The surface covered by this nanobody was a mostly helical patch on a DUF3263 domain-containing protein from Williamsia, with charged side chains at one end and leucine, isoleucine and tryptophan toward the other. Structures and binding outcomes here are all computed, reflecting a model's view of the interface and no measurement.

Target sequence: MATSDTSAPVVSAAAVLAFGRRWSAYGGGPAEDIMVEFGWTSDRFFTELLQLLSTHPPGDLPAPVVASMIEVCRRRIWMGQ

Starting nanobody: QVQLVETGGGLVQAGGSLRLSCATSGFTSSIYKVGWYRQAPGKERELVASIVLSVFTMYADSVKGRFTISRDNAKNTISLEMNSLKPDDTAVYYCNIRDYSSGEVDNWGQGTQVTVSS

A model of the two together, with the target as the first chain:
């Protein structure tokens, strides 16, 4: 349902995870797409995704897939891109 | 305003140790990334160690096992313990933070010189 911010939906953990799942095999996704969808730098996005994967990984992702996504996050955060 | 002040640099012999410290102040929101960078003459600034979300510690391959980054929130300090120093570690060392409220504006201190003699 609508939030107090009528110009955008509430961006949730699900949106961050969906983007991460979509782009994981491709290096995590373009910084431009991340800015358009979330309003975040690449660094901020992958920090948020890393937190989600480390604390509440989705139950439908196999552990090796979660580990691979975490490695993409660490690489992107290190690069700052 | 965010302020970063690096201290602890100096001249040290190869195999020696130094501990760098970075005093931080003026931030208005949660810091999500802290790091130590270094820049040798004629080279680009490079990340050598970072802490992300206060728990994820990462290091450049060239310093793993020799350098340790730590953060003391009570003292608002970020430290870099450097052991087994090599001449290739010679550089100006800078700390950096990123927080959520500033739109991730880069904030740099003045740096501290580390010189490792052979």

Numbering runs sequentially along each chain and follows no antibody scheme. At the start, the binder's Lys33 in CDR1 and Arg98 in CDR3 formed salt bridges with the target's Asp43. CDR2 lay across the target's Thr47, Leu50, Gln51, Ser54, Arg74 and Ile77, and shared its Trp78 with the framework residues Leu47 and Ala60. Mutations were always in the binder, and each variant was compared with the baseline, meaning the best design up to that point.

The first variant had lysine in place of Ile31 in CDR1 and phenylalanine in place of Tyr100 in CDR3. Ile31 had no steady contact, while Tyr100 rested on the target's Arg44. With these mutations, the binder was expected to bind much more tightly, and it became the baseline. Lys31 formed a salt bridge with the target's Glu48. Phe100 packed against its Asp43, Arg44 and Thr47 and gained a backbone hydrogen bond to Arg44, although the binder's Tyr32 lost its contacts. Both the new charge pair and a ring seated better without its hydroxyl may have helped.

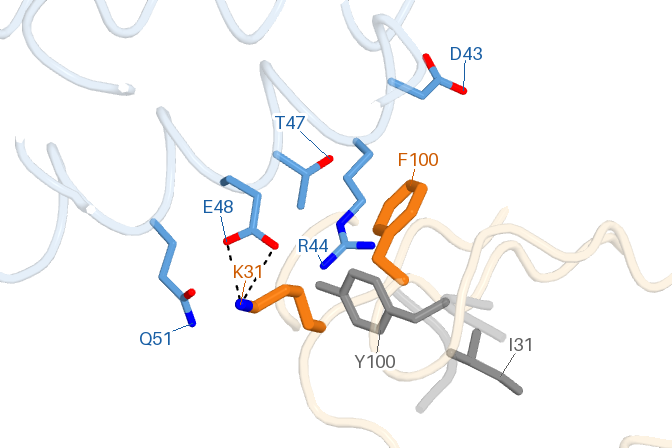
Lysine in place of Ile31 and phenylalanine in place of Tyr100 near the target's Asp43, Arg44, Thr47 and Glu48, with old side chains gray, new ones orange and target residues blue. These views use one predicted model apiece and draw its polar contacts as dashes; only those that persist from model to model count as bonds in the text.

Next came leucine in place of Phe56 in CDR2 and histidine in place of Arg98. Phe56 had touched the target's Leu50, Ser54 and Arg74, and Arg98 had paired with its Asp43. According to the prediction, this made the binder worse at holding the target. Leu56 no longer reached Ser54, and His98 only grazed Asp43. Histidine is shorter than arginine and mostly neutral, so it was probably a poor partner for the acid, though the smaller side chain at 56 may also have mattered.

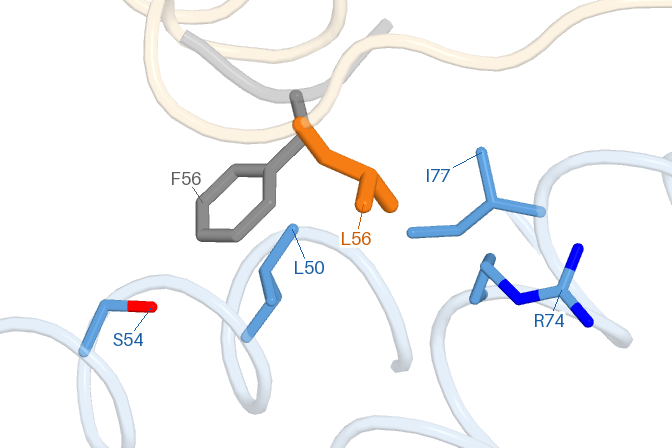
Leucine in place of Phe56, beside the target's Leu50, Ser54, Arg74 and Ile77.

Another variant put tyrosine in place of both Leu53 and Phe56. In CDR2, Leu53 had lain against the target's Thr47, Leu50 and Gln51, next to the Phe56 patch. The target was predicted to find this binder a far looser partner. Tyr56 added contact with the target's Ile70 and a hydrogen bond to its Ser54, but Tyr53 retained only Gln51. The bulky ring at 53 may have fitted the helix poorly, and the new contacts did not rescue the pair.

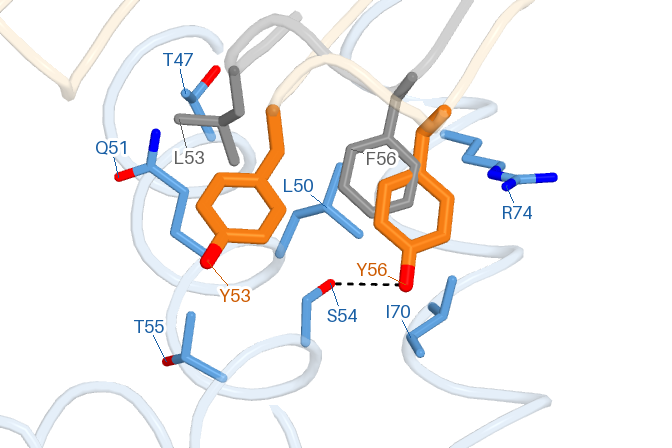
Tyrosine in place of Leu53 and Phe56, facing the target's Thr47, Leu50, Gln51, Ser54, Ile70 and Arg74.

Arginine in place of Lys31, the partner of the target's Glu48, was combined with alanine in place of Leu53 on the same target helix. This binder was expected to bind less tightly. Arg31 kept the salt bridge but brought its charge close to the target's Arg44, and Ala53 fell short of its Thr47. Repulsion, lost packing or both could explain the decline.

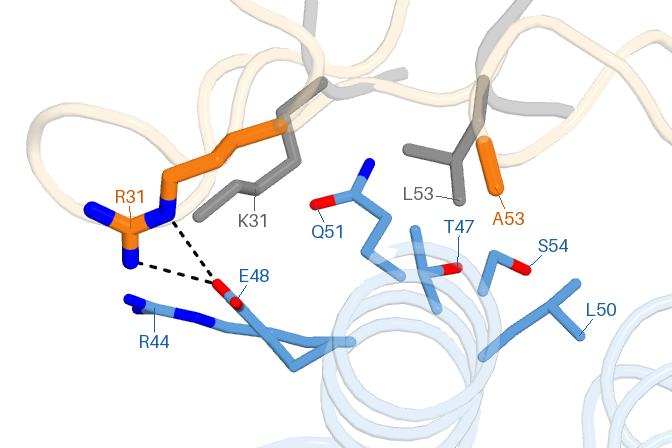
Arginine in place of Lys31 and alanine in place of Leu53, with the target's Arg44, Thr47, Glu48, Leu50 and Gln51.

Serine in place of Val105 changed a CDR3 residue with no steady hold on the target. The prediction had the binder holding on better, and this became the baseline. Ser105 made no steady contact either, but the binder's Glu104 no longer sat near the target's Asp43. A shift in the loop may have eased repulsion between the two acids.

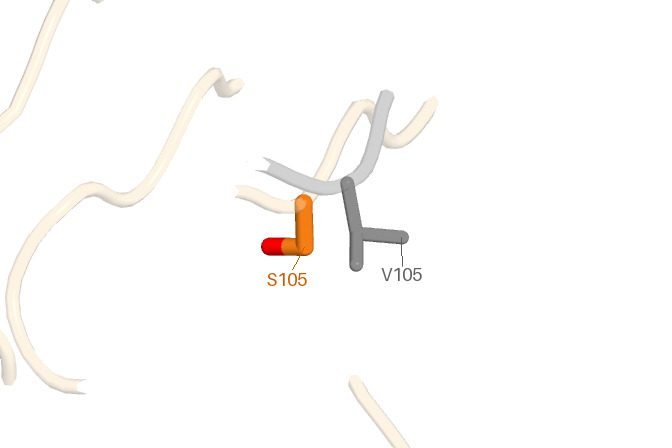
Serine in place of Val105, with no target residue close enough to be drawn.

Glycine in place of Arg98 removed a side chain that packed and paired with the target's Asp43. The target was expected to find this a much looser partner. Gly98 had no steady contact, and the binder's Glu104 also let go of the target's Thr41. Since this mutation came alone, it showed how much position 98 mattered, probably through its charge and reach, and perhaps by steadying CDR3.

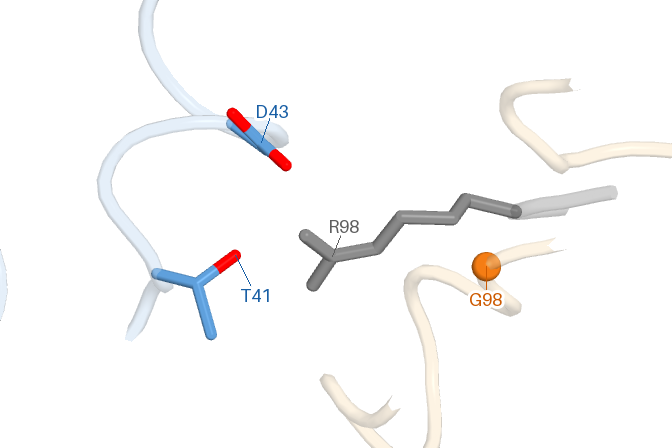
Glycine in place of Arg98, near the target's Thr41 and Asp43.

The next variant had isoleucine in place of Lys31 and asparagine in place of Gly103 in CDR3. Lys31 had bridged to the target's Glu48, while Gly103 just brushed its Arg44. With this pair, the binder was expected to bind far less tightly. Ile31 made no steady contact, and Asn103 only skimmed the target's Thr41. The missing salt bridge was a likely cause, although CDR3 also lost contacts and the asparagine could have contributed.

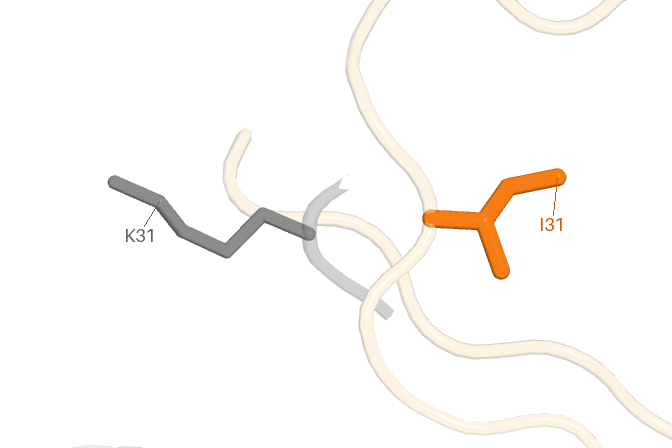
Isoleucine in place of Lys31, with the old binder laid onto the new pose and no target residue close enough to be drawn.

In CDR1, threonine in place of Ser30 came with arginine in place of Lys33. Ser30 had no steady contact, whereas Lys33 paired with the target's Asp43, packed on it and on Ile77, and hydrogen-bonded to the Ile77 backbone. According to the prediction, the binder became much worse at holding the target. Thr30 stayed out of contact, and Arg33 kept only the salt bridge. The broad guanidinium group probably could not fit where lysine's compact amine had served both target residues.

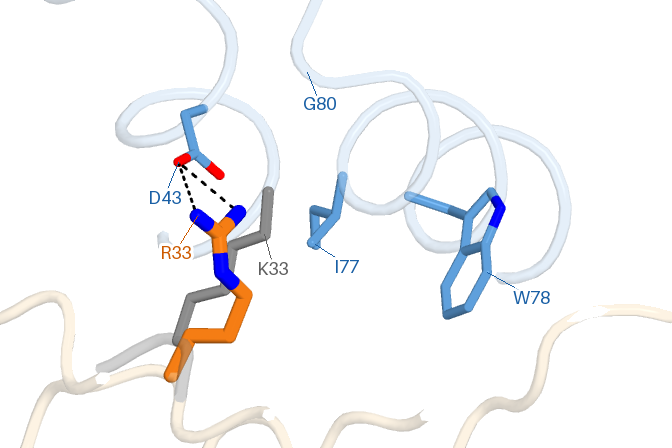
Arginine in place of Lys33, among the target's Asp43, Ile77, Trp78 and Gly80.

Threonine in place of Val52 in CDR2 was tested with tyrosine in place of Arg98. Val52 had packed against the target's Ile77, and Arg98 against its Asp43. The target was predicted to find this a far looser partner. The model could not place the binder reliably, so there were no contacts to interpret. A hydroxyl at a greasy contact and the loss of a positive charge were both plausible costs.

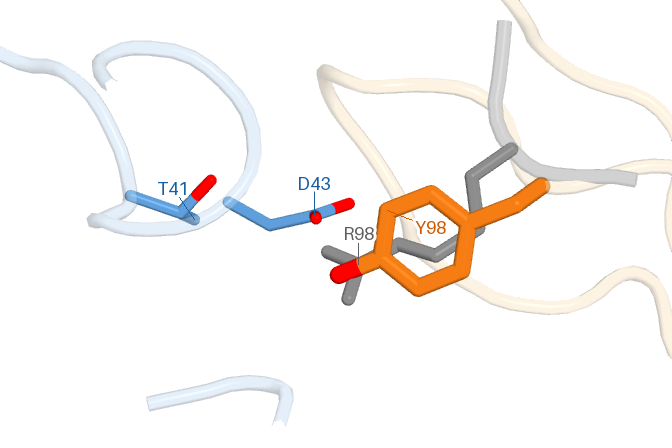
Tyrosine in place of Arg98, with the target's Thr41 and Asp43.

A CDR2 variant carried arginine in place of Phe56 and tyrosine in place of Met58. In this baseline Phe56 covered the target's Leu50 and Ser54, and Met58 lay on its Arg74 and Trp78. Binding was expected to be much weaker. Again no trustworthy pose emerged. One could only infer that a charge beside Leu50, or a rigid ring replacing flexible methionine, suited this surface badly.

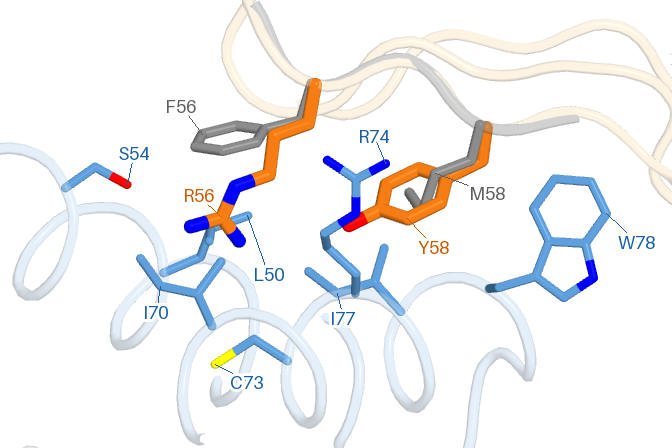
Arginine in place of Phe56 and tyrosine in place of Met58, laid onto the earlier design's pose near the target's Leu50, Ser54, Arg74 and Trp78.

Valine in place of Tyr59 altered a CDR2 residue that only grazed the target's Trp78. By the prediction, it left the binder about as good at holding the target, and the baseline stayed. Val59 made the same glancing contact, suggesting that the ring had contributed little.

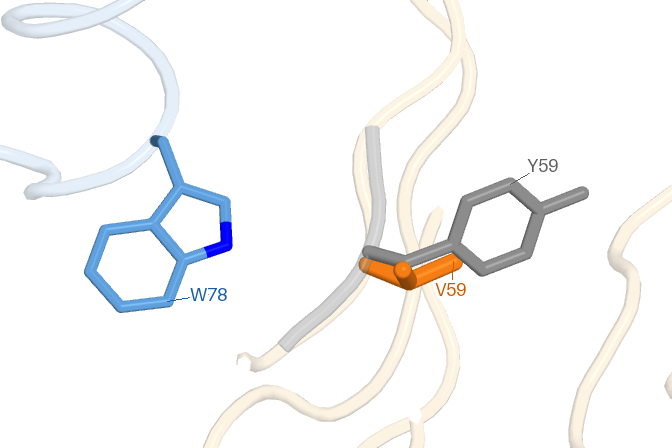
Valine in place of Tyr59, next to the target's Trp78.

Serine in place of Tyr59 put a small polar group at that same marginal contact. The target was expected to find this an essentially unchanged partner, and it was not carried forward. Ser59 also just brushed the target's Trp78, so neither size nor polarity seemed important here.

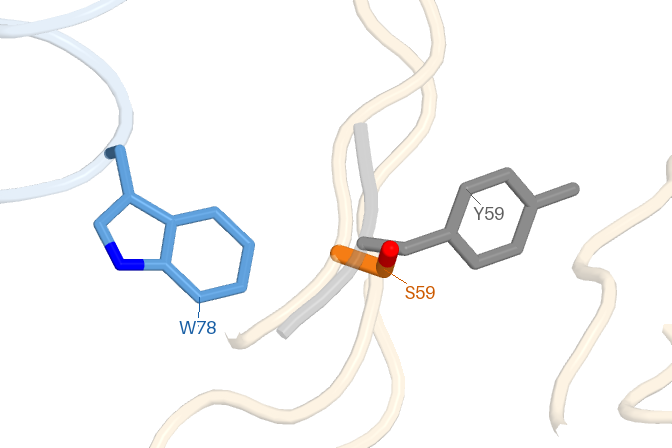
Serine in place of Tyr59, next to the target's Trp78.

Then came isoleucine in place of Val34, a CDR1 residue without steady contact, and lysine in place of Arg98, the partner of the target's Asp43. With these mutations, the binder was expected to bind more tightly, and it became the baseline. Ile34 stayed off the target, while Lys98 packed on Asp43 without a clear salt bridge. The contacts did not explain the gain. Lysine at least preserved a long, positive side chain, and isoleucine may have improved internal packing.

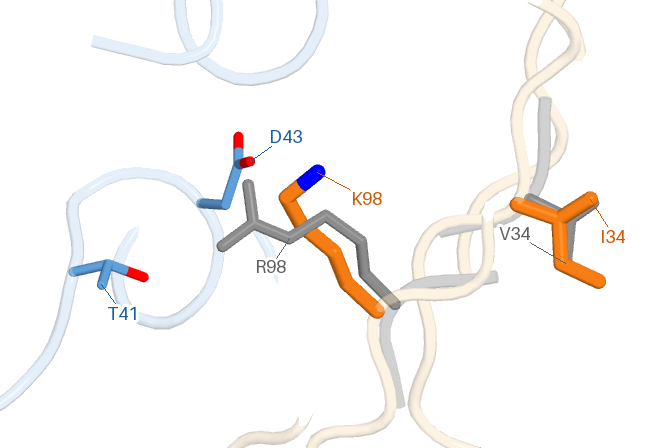
Isoleucine in place of Val34 and lysine in place of Arg98, with the target's Thr41 and Asp43.

Alanine in place of Gly103 changed a residue whose backbone now hydrogen-bonded to the target's Arg44. According to the prediction, the binder was about equally good at holding the target, so the baseline stood. Ala103 only grazed Arg44, but the backbone of the binder's Ser102 picked up a bond to it, which probably compensated.

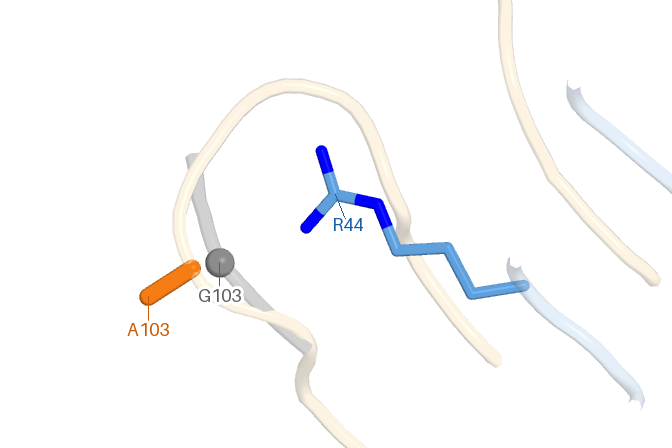
Alanine in place of Gly103, beside the target's Arg44.

Serine in place of Lys98 shortened and neutralized the side chain resting on the target's Asp43. The target was predicted to find this a much looser partner. Ser98 made no steady contact, and the binder's Phe100 and Gly103 lost their backbone bonds to the target's Arg44. As with glycine, losing the long basic side chain appeared to unsettle more of CDR3.

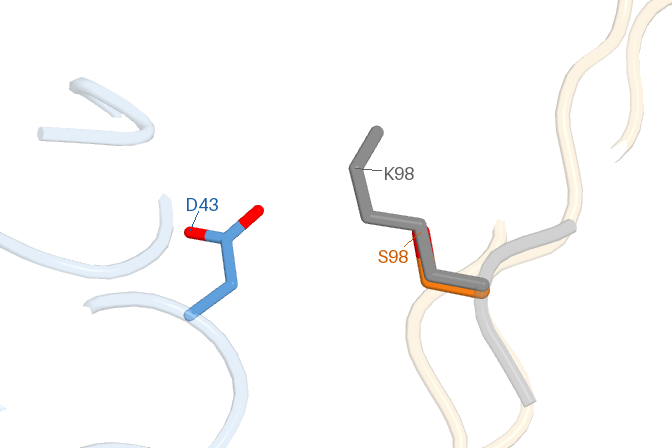
Serine in place of Lys98, near the target's Asp43.

Another variant combined aspartate in place of Val55 in CDR2 with glycine in place of Ser102 and glutamine in place of Gly103 in CDR3. Of these, only Gly103 had a steady contact, its backbone bond to the target's Arg44. This binder was expected to bind more tightly and became the baseline. Gly102 took over the bond, while Asp55 and Gln103 made no steady contact. Moving the flexible glycine may have suited the turn, but the contacts offered no clear explanation and no single mutation could be credited.

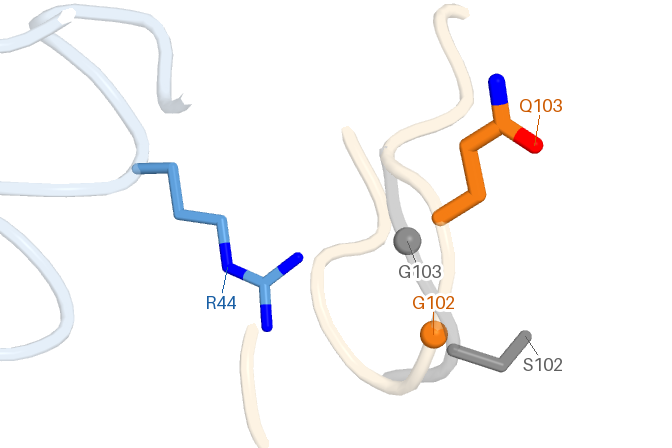
Glycine in place of Ser102 and glutamine in place of Gly103, by the target's Arg44.

Isoleucine in place of Lys31 and tyrosine in place of Phe100 restored two starting residues. Lys31 had been paired with the target's Glu48, and Phe100 had covered its Asp43, Arg44 and Thr47. The prediction made this binder much worse at holding the target. Ile31 lost Glu48, Tyr100 touched only Arg44, and the backbone bonds from positions 100 and 102 disappeared. Lys98 gained a salt bridge to Asp43, which was not enough. The result supported Lys31 and Phe100 as a pair without separating their effects.

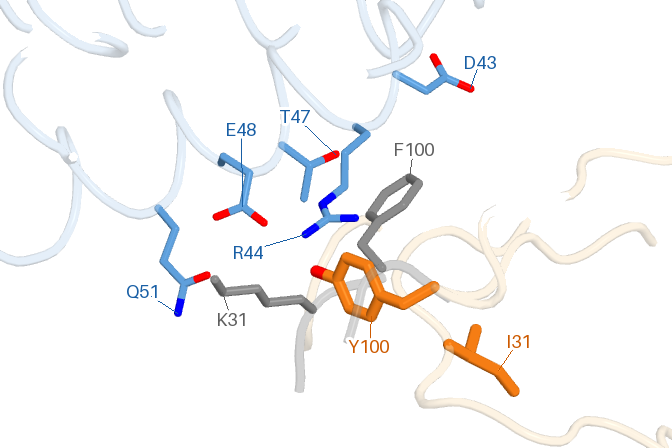
Isoleucine in place of Lys31 and tyrosine in place of Phe100, near the target's Asp43, Arg44, Thr47 and Glu48.

The best design overall was therefore the baseline that introduced Asp55, Gly102 and Gln103, which also carried Lys31, Ile34, Lys98, Phe100 and Ser105. It had a confidently modelled interface and was predicted to bind far more tightly than the start.

Final nanobody: QVQLVETGGGLVQAGGSLRLSCATSGFTSSKYKIGWYRQAPGKERELVASIVLSDFTMYADSVKGRFTISRDNAKNTISLEMNSLKPDDTAVYYCNIKDFSGQESDNWGQGTQVTVSS

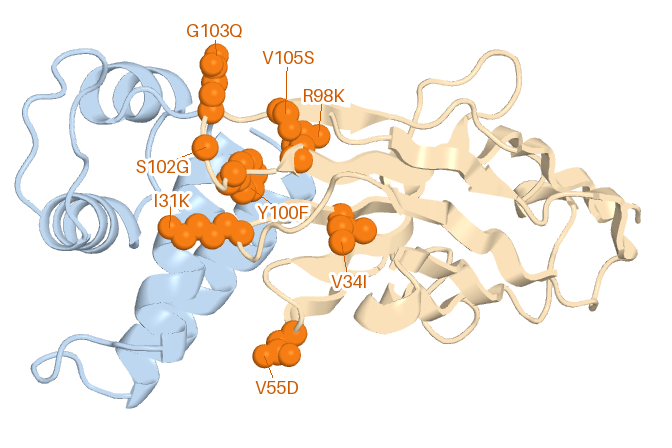
The whole final complex, with the target pale blue, the binder pale orange and side chains that differ from the start as orange spheres.

At the charged end of this target, the predictions favored lysines at binder positions 31 and 33, the first facing Glu48 and the second linking Asp43 to Ile77. Position 98 needed a long, positive side chain beside Asp43. The best designs also laid Phe100 across the target's Asp43, Arg44 and Thr47, offered its Arg44 backbone hydrogen bonds from CDR3, and held its Thr41 with Glu104.

Across the rest of the patch, the predictions favored keeping the binder's hydrophobic Val52, Leu53, Phe56 and Met58 against the target's Thr47, Leu50, Ile77 and Trp78, though these positions were only changed alongside others. Position 59 was tolerant. The things to avoid were short or neutral residues at 98 and, on evidence from paired mutations, arginine at 31 or 33, loss of the charge at 31, and bulkier or more polar replacements on the CDR2 contact face.